Fitting a minibinder to the edge of a streptococcal leucine-rich repeat protein

A tyrosine stands out from an exposed beta strand on our target, a leucine-rich repeat domain-containing protein from Streptococcus anginosus. The backbone on either side of it is free to pair with a strand from another protein, here a 72-residue minibinder.

The target sequence: MSGNRLTSLAGIEAAKNLTSFTAAQNQIQSLNISGTQSSLKELSLSGNALKNLEGVNQFKTLENLDVSKNKITSVAISTPNNIITYIDLSHNFIPKSELELNENRIPKALA

The starting binder: MERERMIIRLGRFEFEVLIEMERDARGRITHLELYIRIRLRSGRPMTPEERREAEEQARVVRRLVRGLYPVA

The two are predicted to dock like this:
Amino acid sequence: MSGNRLTSLAGIEAAKNLTSFTAAQNQIQSLNISGTQSSLKELSLSGNALKNLEGVNQFKTLENLDVSKNKITSVAISTPNNIITYIDLSHNFIPKSELELNENRIPKALA
Amino acid sequence: MERERMIIRLGRFEFEVLIEMERDARGRITHLELYIRIRLRSGRPMTPEERREAEEQARVVRRLVRGLYPVA
Repeated sequence: MSGNRLTSLAGIEAAKNLTSFTAAQNQIQSLNISGTQSSLKELSLSGNALKNLEGVNQFKTLENLDVSKNKITSVAISTPNNIITYIDLSHNFIPKSELELNENRIPKALA
Repeated sequence: MERERMIIRLGRFEFEVLIEMERDARGRITHLELYIRIRLRSGRPMTPEERREAEEQARVVRRLVRGLYPVA
């Protein structure tokens, strides 16, 4: 339900057959839910009010995450999630001070 | 050796991240290597200035991926 006044994803954990969910242009402030979601593969929350990615690990099957046009300032994740293969973070507020720990494997030839 | 691939869009860039990892018998990651290919979302070649910006943003991309694939 795009273009709506949703403020949270509460209740989505009970939608056991849901593989794709879109709630663009709402006011969702957090990915946190009360438990885990075990069916969604695609979650589109473009144009919401997310400030970070906390709670993303509660979506156990999630492969594609669109969080463009949010208010994200930090990409730190406190627990691992090894199934995501696509994330759109465009049009957020991530500052350069989010420097990564010791990475030395960006070959210039990798283009 | 285990390999995964991730696409991350950040700003005007698209980052293709190739993730190579080794795990112990308990499934914990013991070694992680990241190889990043960067393109403008427009598809045109980057200028040197845009490449410099893209390399700064690649630091954010690595932090995100290392949070998803933490080394034990």

Every structure and every effect on binding below is computed by a model, and none is measured.

At the start, the binder's first strand pairs with target T85, I87, L89 and S90, while binder I7 and R9 lean on that tyrosine, Y86. The binder's helix lays V60, L64 and L68 across a greasy patch around target V75 and I77. Each mutant is compared with the parent sequence, meaning the best design so far.

The first mutant combines G11Y and R59Y. Binder G11, in a loop, only grazes target S90, and R59, on the helix, just reaches target E98. With both mutations, binding holds about steady in the model, so the parent stays. Y11 hydrogen bonds to the backbone of target I94, Y59 finds no lasting partner, and binder R63 leaves target V75. The gain and the losses may simply cancel.

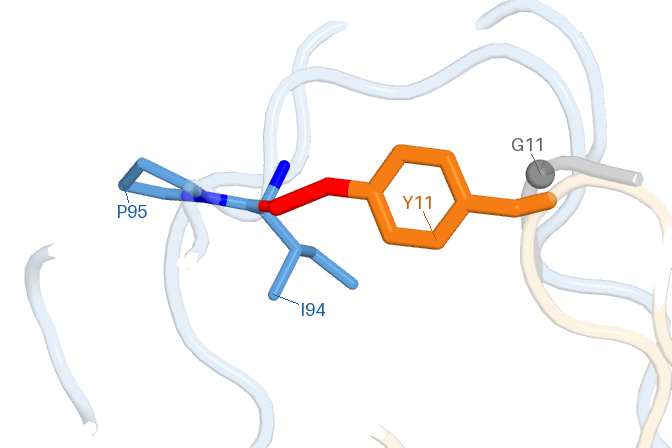
G11Y beside target I94 and P95, with the old side chain in gray, the new one in orange and target residues in blue. Only one of the repeated predictions is pictured each time, with dashes for its possible hydrogen bonds; only those that persist from model to model count as bonds in the text.

Next come Q57Y and R66D, at two helix positions with no regular target contact. With this pair adopted, the target is predicted to be held far more tightly, and the mutant becomes the parent sequence. Y57 rests against target K96, and D66 forms a salt bridge with target R105. Swapping a positive charge for a negative one near an arginine plausibly helps, as might the broad tyrosine ring, but their shares cannot be separated.

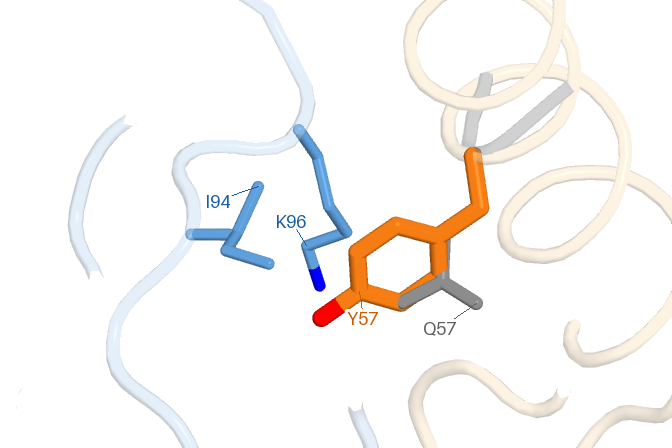
Q57Y with target I94 and K96.

E33R and R37Q both alter the binder's third strand. E33 has no settled partner, while R37 lies against target L110 and hydrogen bonds to the backbone of A111. The change is roughly neutral for predicted binding and is not kept. Neither new residue engages the target, which suggests that the R37 contacts are worth little at this stage.

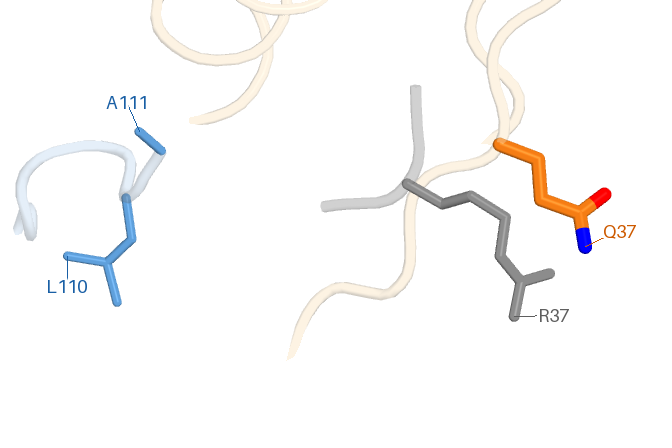
R37Q with target L110 and A111.

E4Q removes the charge from a first-strand glutamate that makes no consistent contact. Predicted affinity improves, and the mutation joins the parent sequence. Q4 hydrogen bonds to the backbone of target N82, binder R23 also bonds to N82, and the backbone of binder L68 bonds to target N81 and N82. An amide can donate a hydrogen bond where a carboxylate cannot, which may help the binder settle against this loop.

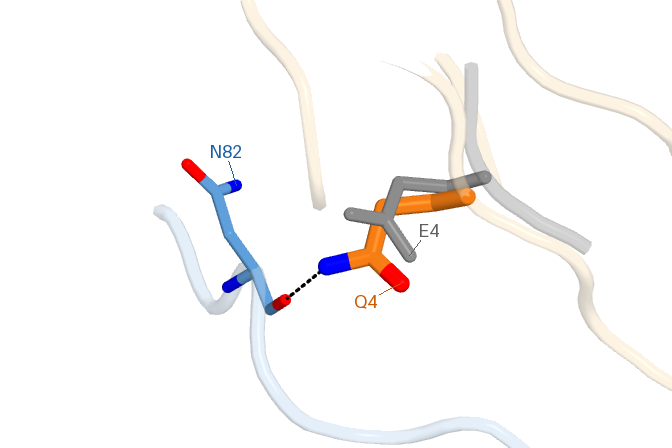
E4Q with target N82.

G67L puts a side chain near the end of the helix, where glycine skims target I77, T79 and P80. Modelled binding after this mutation is reduced, so glycine stays. The leucine reaches target A76, and the first strand gains some contact, but binder R23 and L68 lose their hydrogen bonds to target N82. The added bulk probably keeps the helix end from seating as before.

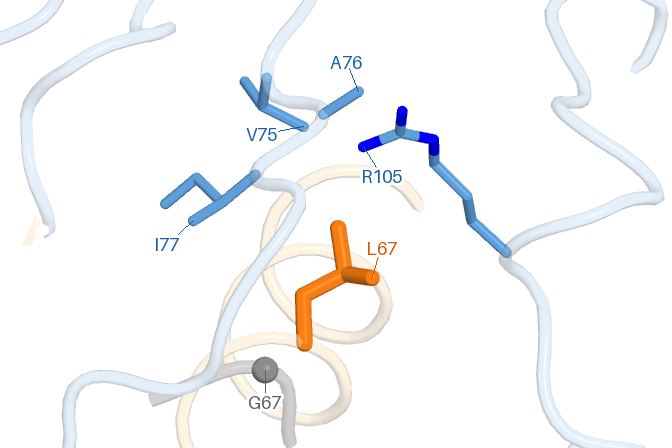
G67L among target V75, A76, I77 and R105.

P70I replaces a proline in the binder's tail that sits against target P80. The computed affinity trails that of the parent sequence, and the mutation is dropped. Isoleucine still touches P80, but the binder shifts, and its Q4, R23 and L68 lose their hydrogen bonds to target N82. Proline's rigid ring seems to offer something that a greasy side chain alone does not.

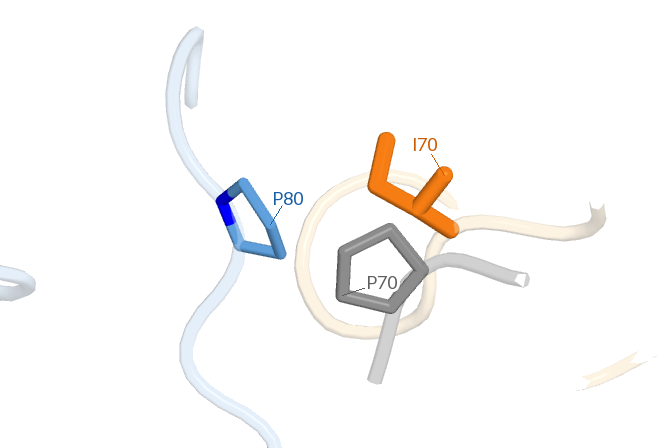
P70I with target P80.

I29E brings a charge into a binder loop where isoleucine lightly brushes target N82. Binding drops steeply in the model, and the parent stands. E29 makes no stable contact, and hydrogen bonds to target N81 and N82 disappear, although binder R63 gains a salt bridge to target E98. The isoleucine may matter indirectly, by supporting the part of the binder's fold that faces those asparagines.

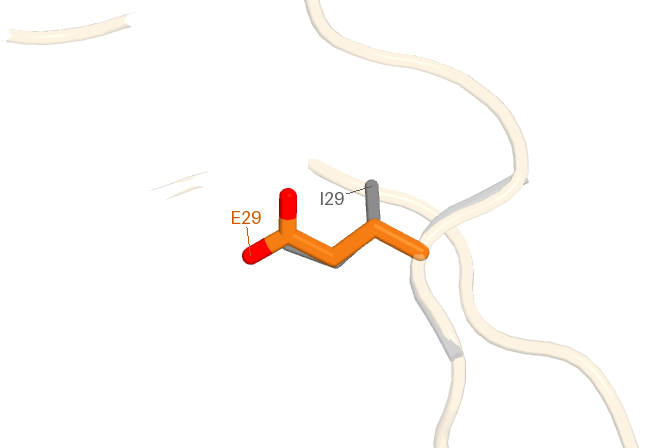
I29E, with the old binder laid onto the new pose and no target residue close enough to draw.

R41S shortens a loop arginine that hydrogen bonds to target S90. With serine in its place, the target is expected to be held more tightly, and this mutant is the new parent sequence. S41 has no steady partner, and the bond from binder Q4 to target N82 is lost too. The contacts do not explain the gain.

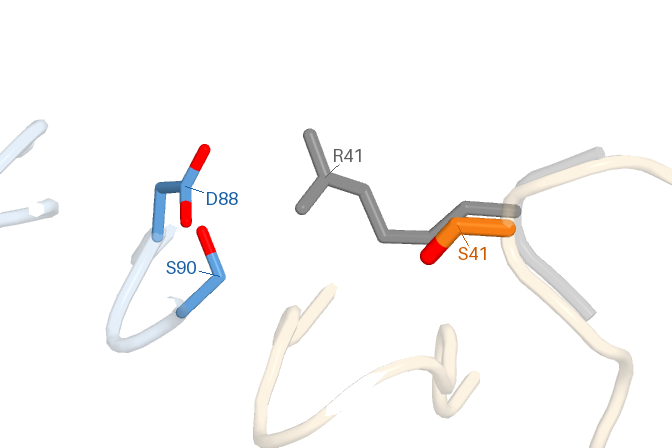
R41S with target D88 and S90.

G67L now returns on the updated parent, where the glycine again only skims target I77, T79 and P80. The change hurts predicted binding and is discarded. This time leucine touches target A76 and I77, while binder L64 loses its own hold on I77. The two results together suggest that there is little room for a large side chain here.

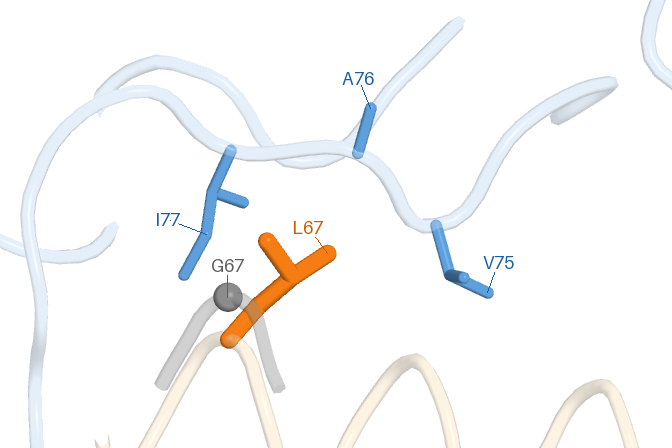
G67L with target V75, A76 and I77.

R63D reverses the charge of a helix residue that currently rests on target L99. Computed affinity worsens sharply, so arginine is retained. D63 has no lasting contact, and binder M6 slips off target I84, though other helix residues pick up contacts. A likely cause is that aspartate is too short to reach L99 and is repelled by target E98, which R63 pairs with in several other models.

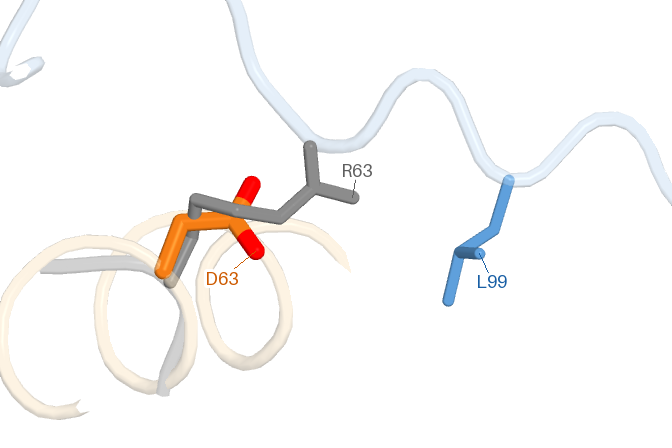
R63D with target L99.

R9L sits in the paired strand, where arginine lies across target Y86 and D88 and forms a salt bridge with the latter. Predicted binding after the mutation is essentially unchanged, and the parent keeps R9. Leucine gives up the salt bridge but touches the same residues and preserves the backbone bonds to target I87, L89 and S90. Pairing and surface coverage appear to count for more than charge here.

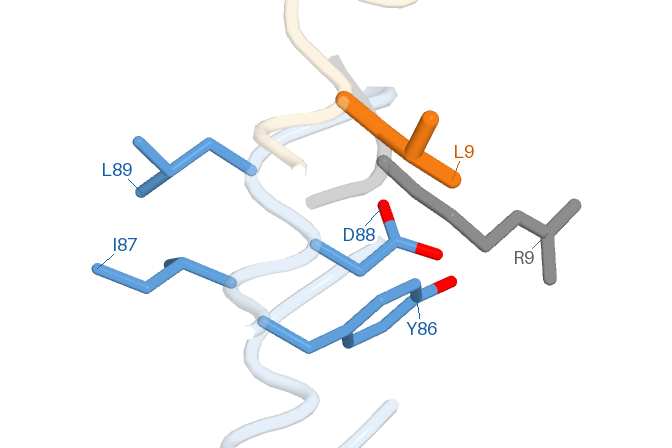
R9L along target Y86, I87, D88 and L89.

V60T swaps a methyl group for a hydroxyl on a helix valine that presses against target V75. The modelled affinity falls far behind that of the parent sequence, so valine stays. Threonine still meets V75, and binder R63 even gains a salt bridge to target E98. Since the shape hardly changes, the likely cost is burying a polar group on a greasy surface.

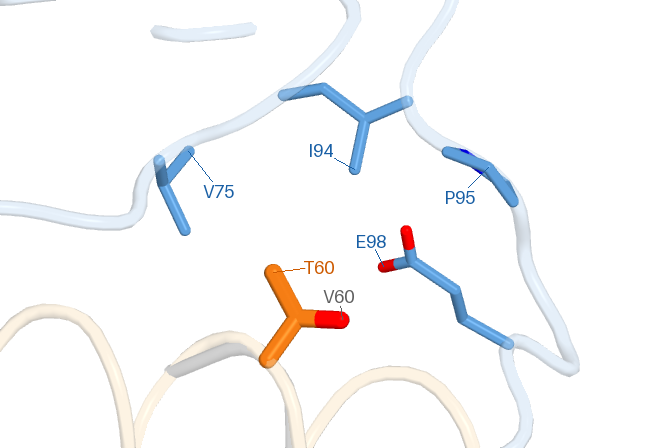
V60T with target V75, I94, P95 and E98, the old binder laid onto the new pose.

E53H and V60F arrive together on the helix, where E53 forms a salt bridge with target K96 and V60 contacts target V75. Binding plunges in the model, and neither mutation is kept. The mutant cannot be placed reliably on the target, so its contacts are unknown. Losing the salt bridge, crowding the patch with a ring, or both could be responsible.

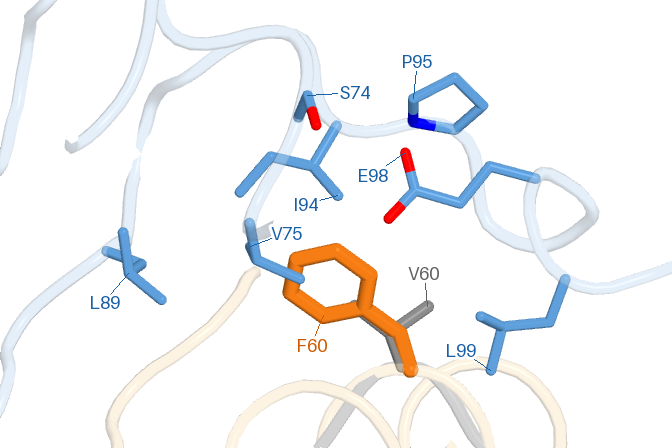
V60F, with the mutant laid onto its parent's pose, among target S74, V75, L89, I94, P95, E98 and L99.

L10V and L68V trim two binder leucines. L10, on the first strand, touches target I94, and L68, at the helix end, touches target I77 and N82. Should the pair be adopted, the target is predicted to be held far more weakly, so the parent carries on. The binder shifts, making some new contacts elsewhere. V10 now meets target L89, while V68 only grazes target P80, N82 and I84. Lost reach at position 68 is a reasonable suspect, but neither mutation is tested alone.

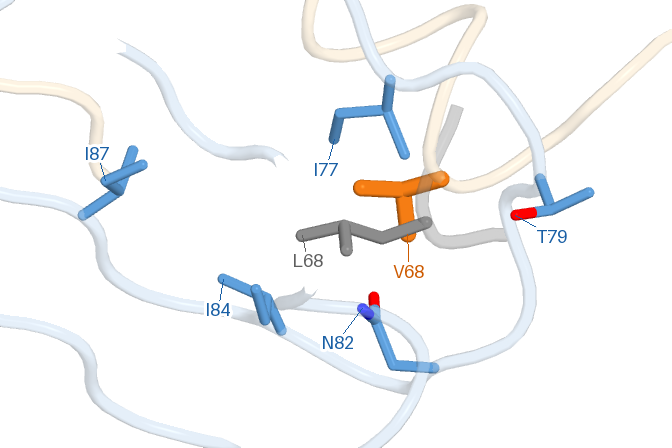
L68V with target I77, T79, N82, I84 and I87.

L10I and E56A reshape the same strand leucine, still against target I94, and shorten a helix glutamate that leans on target K96. The change helps predicted binding, and both mutations enter the parent sequence. I10 meets target L89, and A56 faintly touches target L99. Binder E53 and Y57 no longer rest on K96, while binder E16 and L18 reach target L110 and binder E33 forms a salt bridge with target K108. A broader grip on the target's C-terminal stretch may explain the gain, though it cannot be assigned to either mutation.

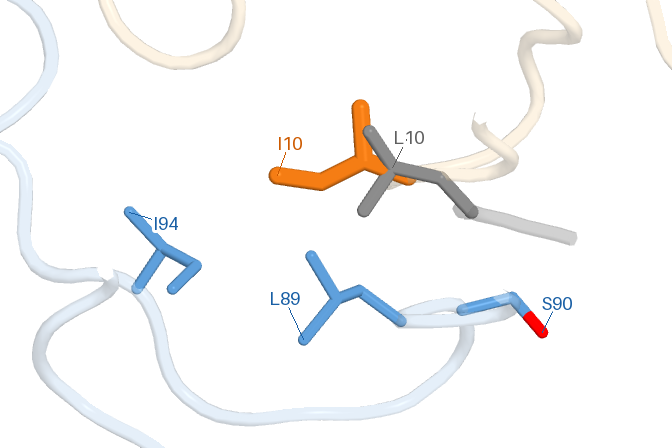
L10I with target L89, S90 and I94.

V60F now appears alone, replacing a valine that touches target V75 and L99. Predicted affinity worsens greatly, and the mutation is rejected. The ring contacts target V75, I94 and P95, but the binder moves, and its I10, E33 and L34 lose contacts with target L89, K108 and P107, respectively. Phenylalanine probably fits only by displacing the binder. Taken with V60T, this points to a site that needs a side chain both compact and nonpolar.

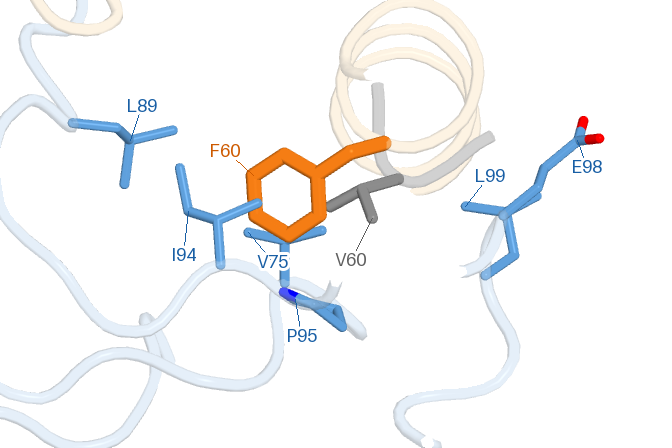
V60F with target V75, L89, I94, P95, E98 and L99.

The best design overall carries E4Q, L10I, R41S, E56A, Q57Y and R66D. It is predicted to bind far better than the start, and its interface is modelled with confidence.

The final sequence: MERQRMIIRIGRFEFEVLIEMERDARGRITHLELYIRIRLSSGRPMTPEERREAEAYARVVRRLVDGLYPVA

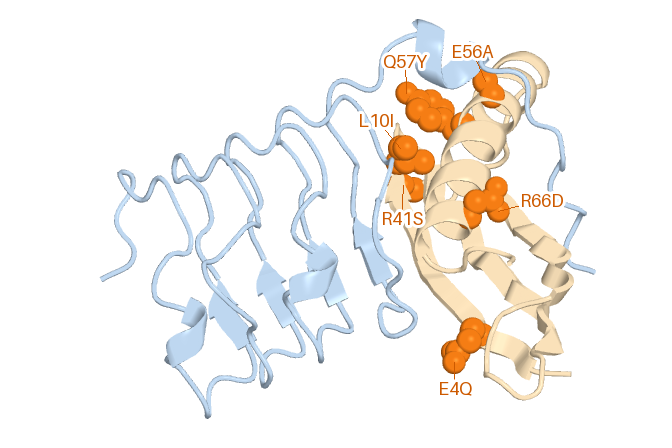
The whole final complex, with the target in pale blue, the binder in pale orange and side chains that differ from the start as orange spheres.

The predictions favor a binder that pairs its backbone with two stretches of the target. Binder I7 and R9 run along target T85 to S90, and binder L34 and I36 bond to the stretch from target K108 to L110. Position 9 accepts arginine or leucine. On the helix, the models prefer a compact, nonpolar valine at 60 against target V75 and L99, and the best design keeps leucines at 64 and 68 over target I77. Binder position 63 favors a long, positive arginine near target E98.

Around that core, the favored binder has glutamine at 4 and serine at 41, plus Y57 with D66 and I10 with A56, each supported only as a pair. The reason for D66 remains uncertain, since it ends up near the like-charged target E103, without its earlier salt bridge. The predictions argue against a hydroxyl or a ring at binder position 60, an acid at 29 or 63, extra bulk at G67, and trading P70 for isoleucine.